Reading the interface of a minibinder for YgfB

The target is YgfB, a UPF0149 family protein from Gammaproteobacteria, and the sequence used here may be one domain of it. Its binding site is mostly helical, with hydrophobic patches set among many acidic side chains.

Target sequence: MSAFFDRADALAGWVNHFLLGLGVTQPKLDKVTGETGEAIDDLRNIAQLGYDEDEDQEELEMSLEEIIEYVRVAALLCHDTFTHPQPTAPEVQKPTLH

Starting binder, 92 residues: MSEEELEDLEAFREAFIAIFGASREAPRSAIRKILLYRRPTKAEIKYARALVNGEGLEGFSEEEIAELRRIRRERRRKRRKALKKLNKARRR

The predicted pose of the binder on its target:
């Protein structure tokens, strides 16, 4: 059970630091919409996760692993969005994962 | 763990550190515990490196792009249920 708690604590801490870094360079983070905005909302939720030690941890551990996999996607999506200007012309659009 | 696997995992870790280079607050040990718990695919590693270099998907095959889109869609879908369970377990 300590391994689960260590990973959950590390995840929340990392996500908090990531969001702080974004907030330094992106003052309108709350105004971001679309898939990136959804990712930011999810990351805020993940950063606030805490657990009672009395909870059934086996099912929570599986869910935590799925969230870790998602965090990889969410962080890269945020980086891609904030480091690339978005084209508005639909005919001239490079491949993206958005 | 093979030497090739270690190199792939370190490359992925370095890409994430470089992406967040403006923030030095996250400890490197937390990155290892979180991002290296399940091994990323080679396509994920290639994508992270491309982002660090300011590159797009021009050097990717159609198969690699399809894999990345499938992974993103699947993990987004799974996160909804996982967050519901974790939020129910949250103390507050």
């Amino acid at each position: 059970m300590s391994a689960f708690f260590d990973r959950a604590d590390a995840l929340a801490g990392w996500v908090n630091h990531f969001l702080l870094g974004l907030g330094v360079t992106q003052p309108k983070l709350d105004k971001v919409t679309g898939e990136t905005g959804e990712a930011i909302d999810d990351l805020r939720n993940i950063a606030q996760l805490g657990y009672d030690e009395d909870e059934d941890q086996e099912e929570l551990e599986m869910s935590l692993e799925e969230i870790i996999e998602y965090v990889r996607v969410a962080a890269l999506l945020c980086h891609d969005t904030f480091t690339h200007p978005q084209p508005t012309a639909p005919e001239v659009q490079k491949p993206t994962l958005h | 763990m093979s030497e090739e696997e270690l190199e792939d995992l370190e490359a992925f870790r370095e890409a994430f550190i470089a992406i967040f280079g403006a923030s030095r607050e996250a400890p490197r040990s937390a990155i290892r515990k979180i991002l290296l718990y399940r091994r990323p695919t080679k396509a994920e590693i290639k994508y992270a490196r491309a982002l660090v270099n300011g590159e797009g998907l021009e050097g990717f095959s159609e198969e690699e792009i399809a894999e990345l889109r499938r992974i993103r869609r699947e993990r987004r879908r799974k996160r909804r249920k996982a967050l519901k369970k974790l939020n129910k377990a949250r103390r507050r």

All structures and outcomes here are computed predictions, untested by experiment.

The binder has four helices. At the start, helices 1 and 2 gather around target W14, helix 3 meets target L76 and D80, and the long, basic helix 4 runs past target E35, E38, D42 and Y70. Each variant is made from the best design so far, called the parent, and compared with it.

1. I to L at position 19. Predicted affinity is higher, and this variant becomes the parent. Both side chains reach from helix 1 to target H79, so the position keeps its partner. Next door, however, binder F20 gains contacts with target L76 and H79, while helix 2 gains and loses a little packing. Leucine branches farther from the backbone than isoleucine and suits a helix better, which may help this stretch settle against the target.

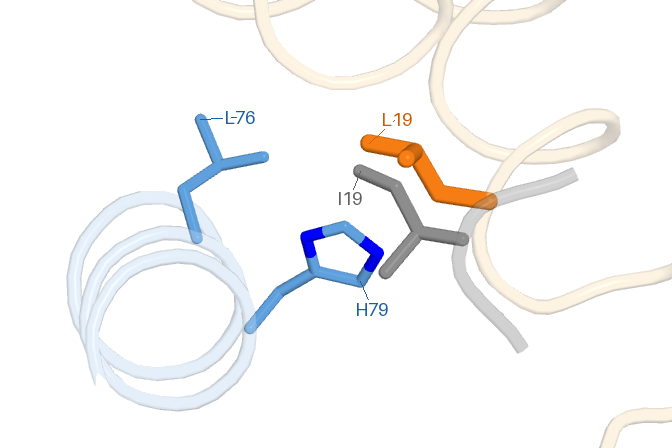
I to L at position 19 beside target L76 and H79, with the old side chain gray, the new one orange and target residues blue. Dashes in these pictures mark polar contacts in a single prediction; the text counts only contacts that most of the models share.

2. F to L at position 12, with R to K at position 72. Predicted affinity is far lower, and the binder can no longer be placed reliably. In the parent, F12 of helix 1 lies against target R72 and L76. The binder's own R72, in helix 4, forms a salt bridge with target E35 and a hydrogen bond to the backbone of target L97. Lysine keeps the charge but may not span both partners, though the two mutations cannot be judged separately.

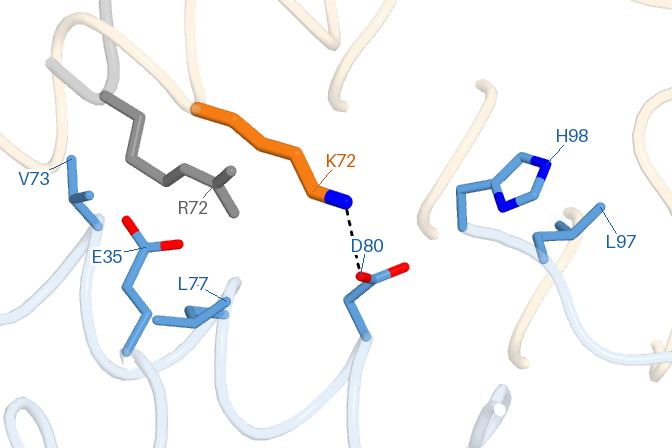
R to K at position 72, with target E35, V73 and L97.

3. L to V at position 83. Predicted affinity is about the same, so the parent stays. Leucine in helix 4 touches target D42, I46 and I67, whereas valine touches target L49. Elsewhere, binder R72 gains a salt bridge to target E38, and some packing on target T96 and L97 disappears. This patch seems to accept either aliphatic side chain, with gains and losses perhaps cancelling.

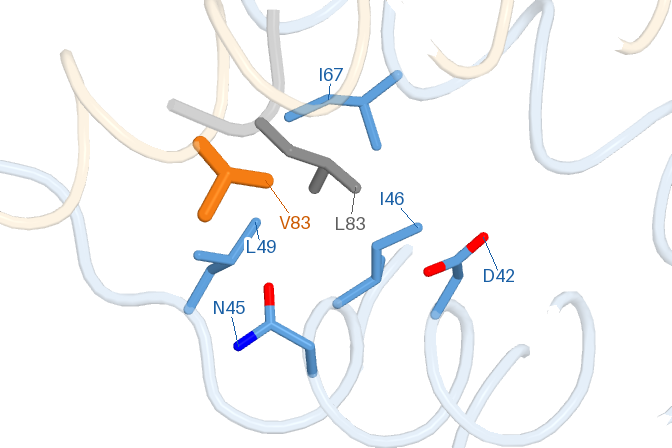
L to V at position 83, among target D42, I46, L49 and I67.

4. F to W at position 20. The mutation makes little difference to predicted affinity and is not kept. Phenylalanine in helix 1 contacts target W14, F18, A75, L76 and H79, and tryptophan retains only W14. Other contacts shift too, with binder A26 reaching target H17. The contacts do not clearly explain why giving up so much local packing costs so little.

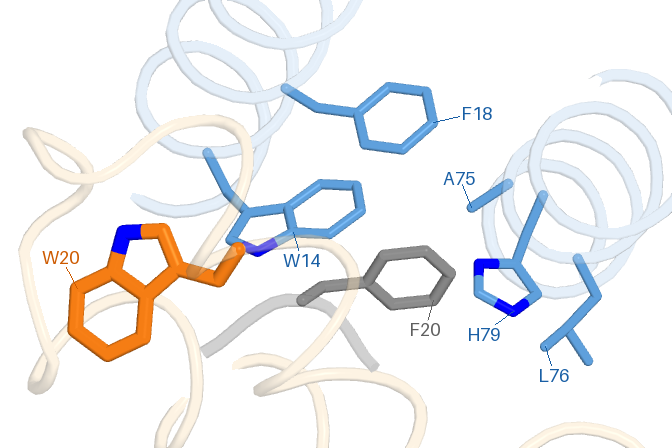
F to W at position 20, with target W14, F18, A75, L76 and H79.

5. F to E at position 12, with R to L at position 90. The pair gives far lower predicted affinity, with no dependable bound structure. Glutamate puts a charge where the ring touched target L76 and R72. Leucine removes a charge from the end of helix 4, where arginine lay along target loop residues Q48 and L49. Both make the binder less positive against an acidic target, and either could contribute.

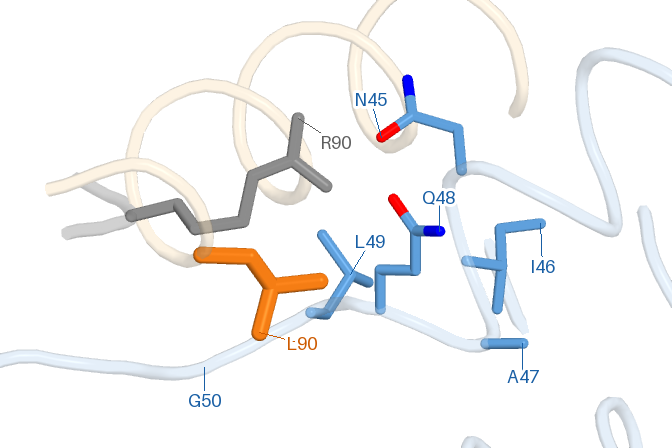
R to L at position 90, near target Q48, L49 and G50.

6. A to G at position 82, with R to M at position 92. Predicted affinity drops sharply, and the binder's placement becomes uncertain. The parent's A82 fits against target S63 and I67, while its terminal R92 has no lasting partner. Glycine removes a packing methyl group and tends to loosen helices. That is a plausible cause, but loss of the terminal charge cannot be excluded.

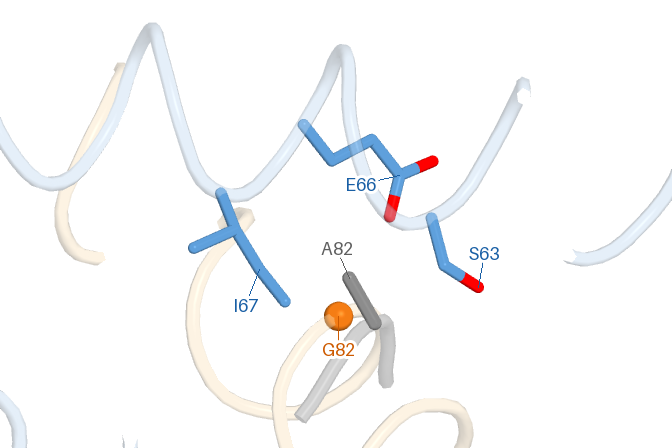
A to G at position 82, facing target S63, E66 and I67.

7. R to Y at position 24. Predicted affinity is essentially unchanged, and the parent is retained. Either side chain in this helix 2 position only grazes target H17. A residue at the rim of an interface often accepts very different chemistry, presumably because little of it is buried.

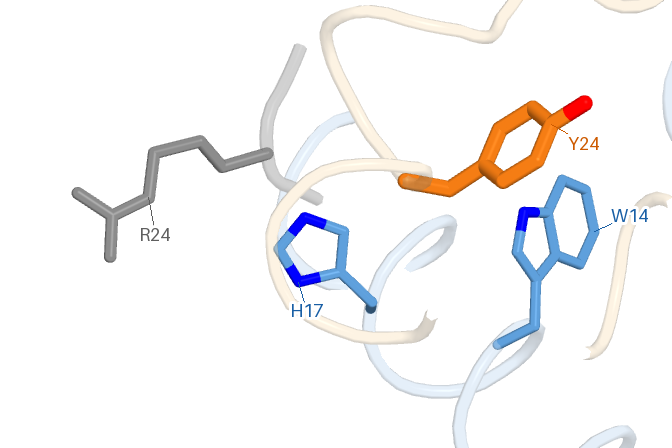
R to Y at position 24, near target W14 and H17.

8. R to F at position 38. This variant has far lower predicted affinity and yields no trustworthy complex. In the parent, R38 sits in the loop after helix 2, lying against target E69 and making a backbone hydrogen bond with target R72. Phenylalanine still has a backbone to offer, but its rigid, uncharged ring is probably a poor match for the surrounding glutamates.

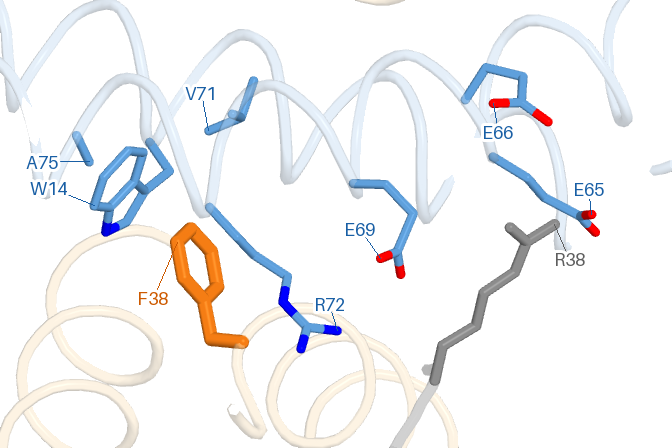
R to F at position 38, with target E65, E69 and R72.

9. I to V at position 34, with N to D at position 87. Predicted affinity is much lower, and no reliable binding arrangement emerges. The parent's I34, in helix 2, rests on target L11 and W14, and its N87, in helix 4, hydrogen-bonds to target N45. Valine shortens a hydrophobic side chain, while aspartate gives up a hydrogen bond donor and adds negative charge. Either or both may be responsible.

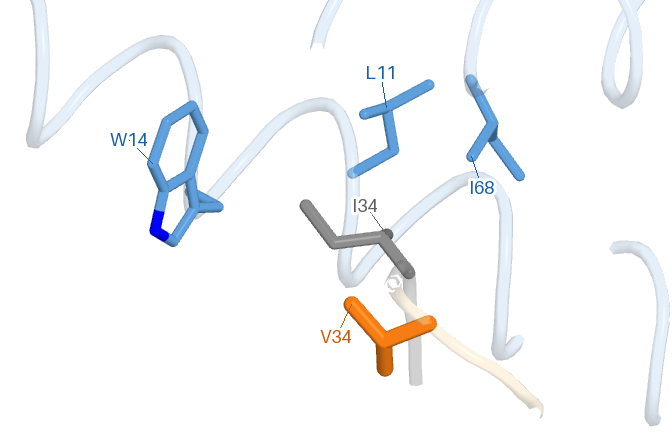
I to V at position 34, with target L11, W14 and I68.

10. I to F at position 34. Predicted affinity falls a long way, leaving the binder without a well-defined position. This time the residue facing target L11 and W14 changes alone. Phenylalanine is hydrophobic too, so hydrophobicity appears insufficient here: the broad ring may not fit the space that isoleucine occupies.

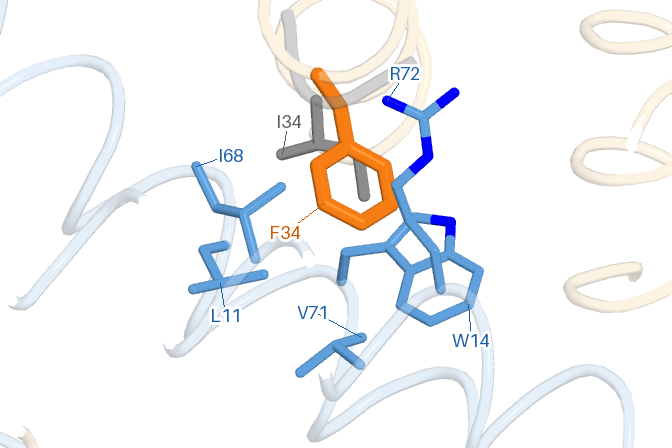
I to F at position 34, among target L11, W14, I68 and V71.

11. R to F at position 90. The result is far lower predicted affinity, with no convincing model of the complex. Arginine's contacts with target Q48 and L49 involve no salt bridge and do not by themselves explain so large a loss. Its flexibility or its long-range attraction to the acidic target may matter. That would also fit variant 5, although leucine was not tested alone there.

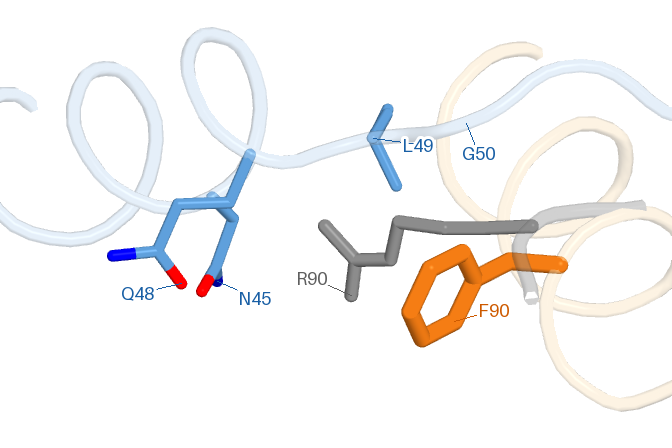
R to F at position 90, beside target N45, Q48, L49 and G50.

12. P to L at position 27. Predicted affinity is far lower, and the bound arrangement is uncertain. This helix 2 proline only brushes target W14 and H17, so direct contacts offer little explanation. Proline restricts the backbone, and it may help set the geometry of the helix that carries binder I34.

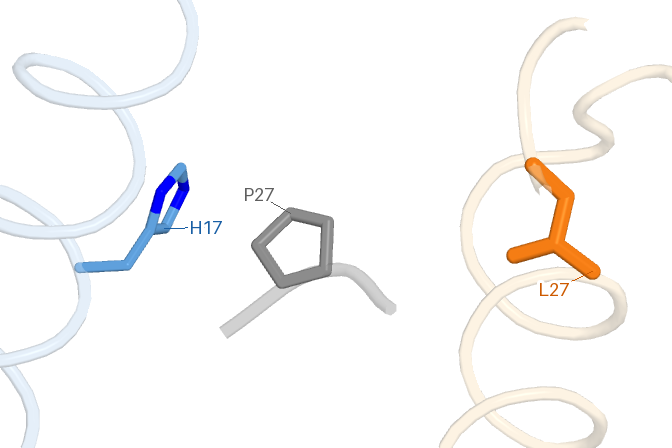
P to L at position 27, near target H17.

13. R to M at position 79. Predicted affinity rises, making this the new parent. Arginine in helix 4 formed salt bridges with target E38 and D42 and touched Y70. Methionine keeps Y70, lies against D42 and reaches the hydrophobic target residues I46 and I67. Meanwhile, binder R72 picks up a salt bridge to target E38, and binder R76 one to target D42. The likely benefit is that a nonpolar patch is covered while both acids still have partners.

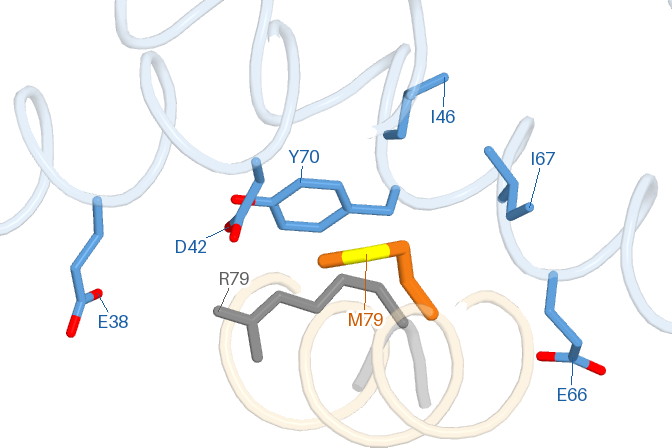
R to M at position 79, with target E38, D42, I46, I67 and Y70.

14. F to M at position 12, with K to S at position 33. Together they give higher predicted affinity, and both pass into the parent. Methionine holds no persistent target contact, whereas phenylalanine touched target R72 and L76. In helix 2, lysine skimmed target D6, R7 and A10, and serine skims only R7 and A10. Removing a positive charge near target R7 might help, but the contacts do not explain the gain, and neither mutation can take sole credit.

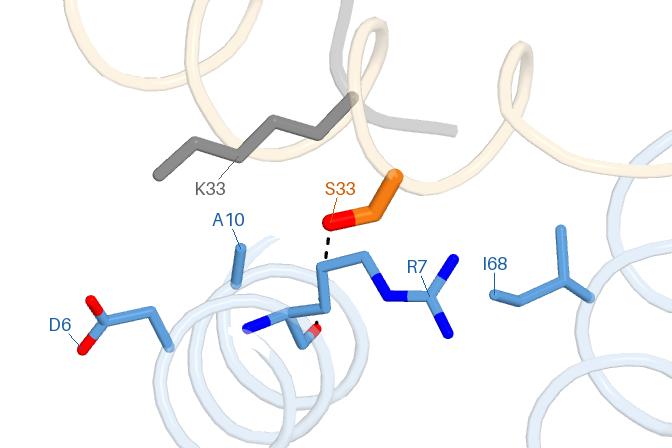
K to S at position 33, near target D6, R7 and A10.

15. I to S at position 34. Predicted affinity is far lower than the parent's. Isoleucine, which in this parent rests on target W14 and I68, gives way to a small polar residue with no stable contact. Helix 1 suffers as well: binder F16 loses target L76, and binder F20 loses target A75 and H79. Taken with variants 9 and 10, this suggests that isoleucine's size and shape help seat this whole side of the binder.

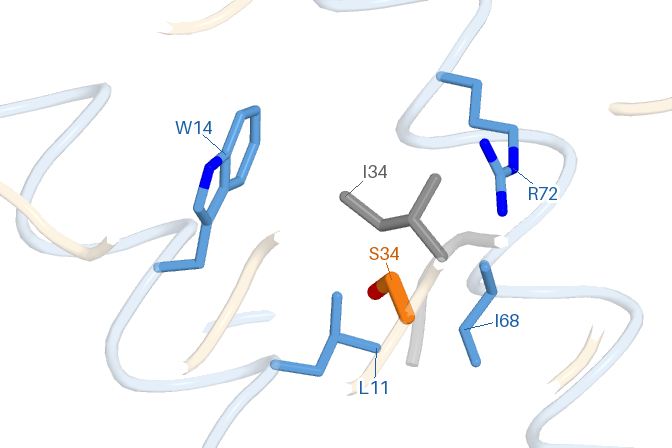
I to S at position 34, with target L11, W14, I68 and R72.

16. S to T at position 33, with L to Y at position 51. Much lower predicted affinity leaves the parent in place. Threonine makes firmer contact with target R7. In helix 3, leucine lay against target L76 and D80, but tyrosine meets H79 instead. Binder Y47 loses its hydrogen bond to target D80, and binder F16 and A48 lose target L76. The bulkier ring may displace helix 3, although a contribution from threonine remains possible.

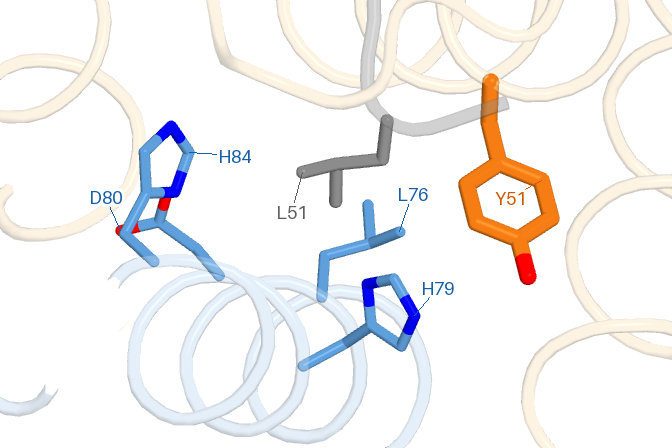
L to Y at position 51, with target L76, H79, D80 and H84.

The best design is variant 14, whose predicted affinity is far higher than the starting binder's and whose interface is modelled with confidence. It carries I to L at position 19, R to M at position 79, F to M at position 12 and K to S at position 33.

Final sequence: MSEEELEDLEAMREAFIALFGASREAPRSAIRSILLYRRPTKAEIKYARALVNGEGLEGFSEEEIAELRRIRRERRRKMRKALKKLNKARRR

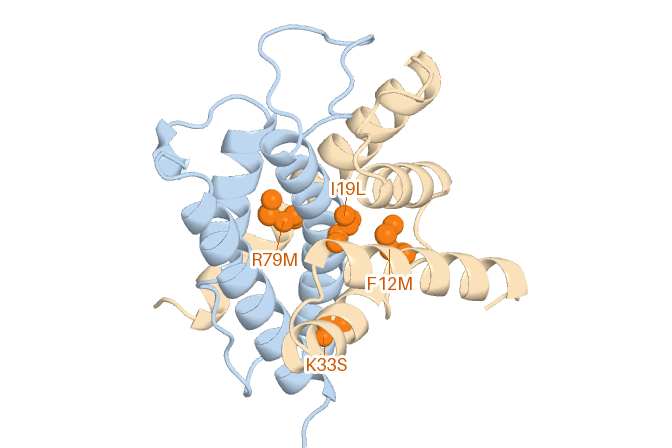
The whole final complex, with the target pale blue, the binder pale orange and side chains that differ from the start as orange spheres.

The predictions favor a binder with closely fitted hydrophobic side chains on the surface around target W14, L76 and H79. Binder F16 and F20 supply aromatic packing, leucine is preferred to isoleucine at position 19, and isoleucine is the best residue tried at 34. Binder Y47 and L51 cover target L76 and D80, with the tyrosine adding a hydrogen bond. The roles of F16 and Y47 rest on modelled contacts alone, since neither is mutated.

Along helix 4, the predictions favor nonpolar residues facing target I46, L49 and I67: methionine at 79, alanine at 82, and leucine or valine at 83. Around them, binder R72, R76 and K85 pair with target E35, E38, D42 and E59. Binder M12 and S33 are favored as a pair, while position 24 accepts tyrosine and position 20 tryptophan without clear gain.

The clearest changes to avoid are phenylalanine or serine at binder position 34, phenylalanine in place of R38 or R90, and leucine in place of P27. Glycine at 82, tyrosine at 51, lysine at 72, aspartate at 87, and leucine or glutamate at 12 also call for caution, though each appears only alongside another mutation.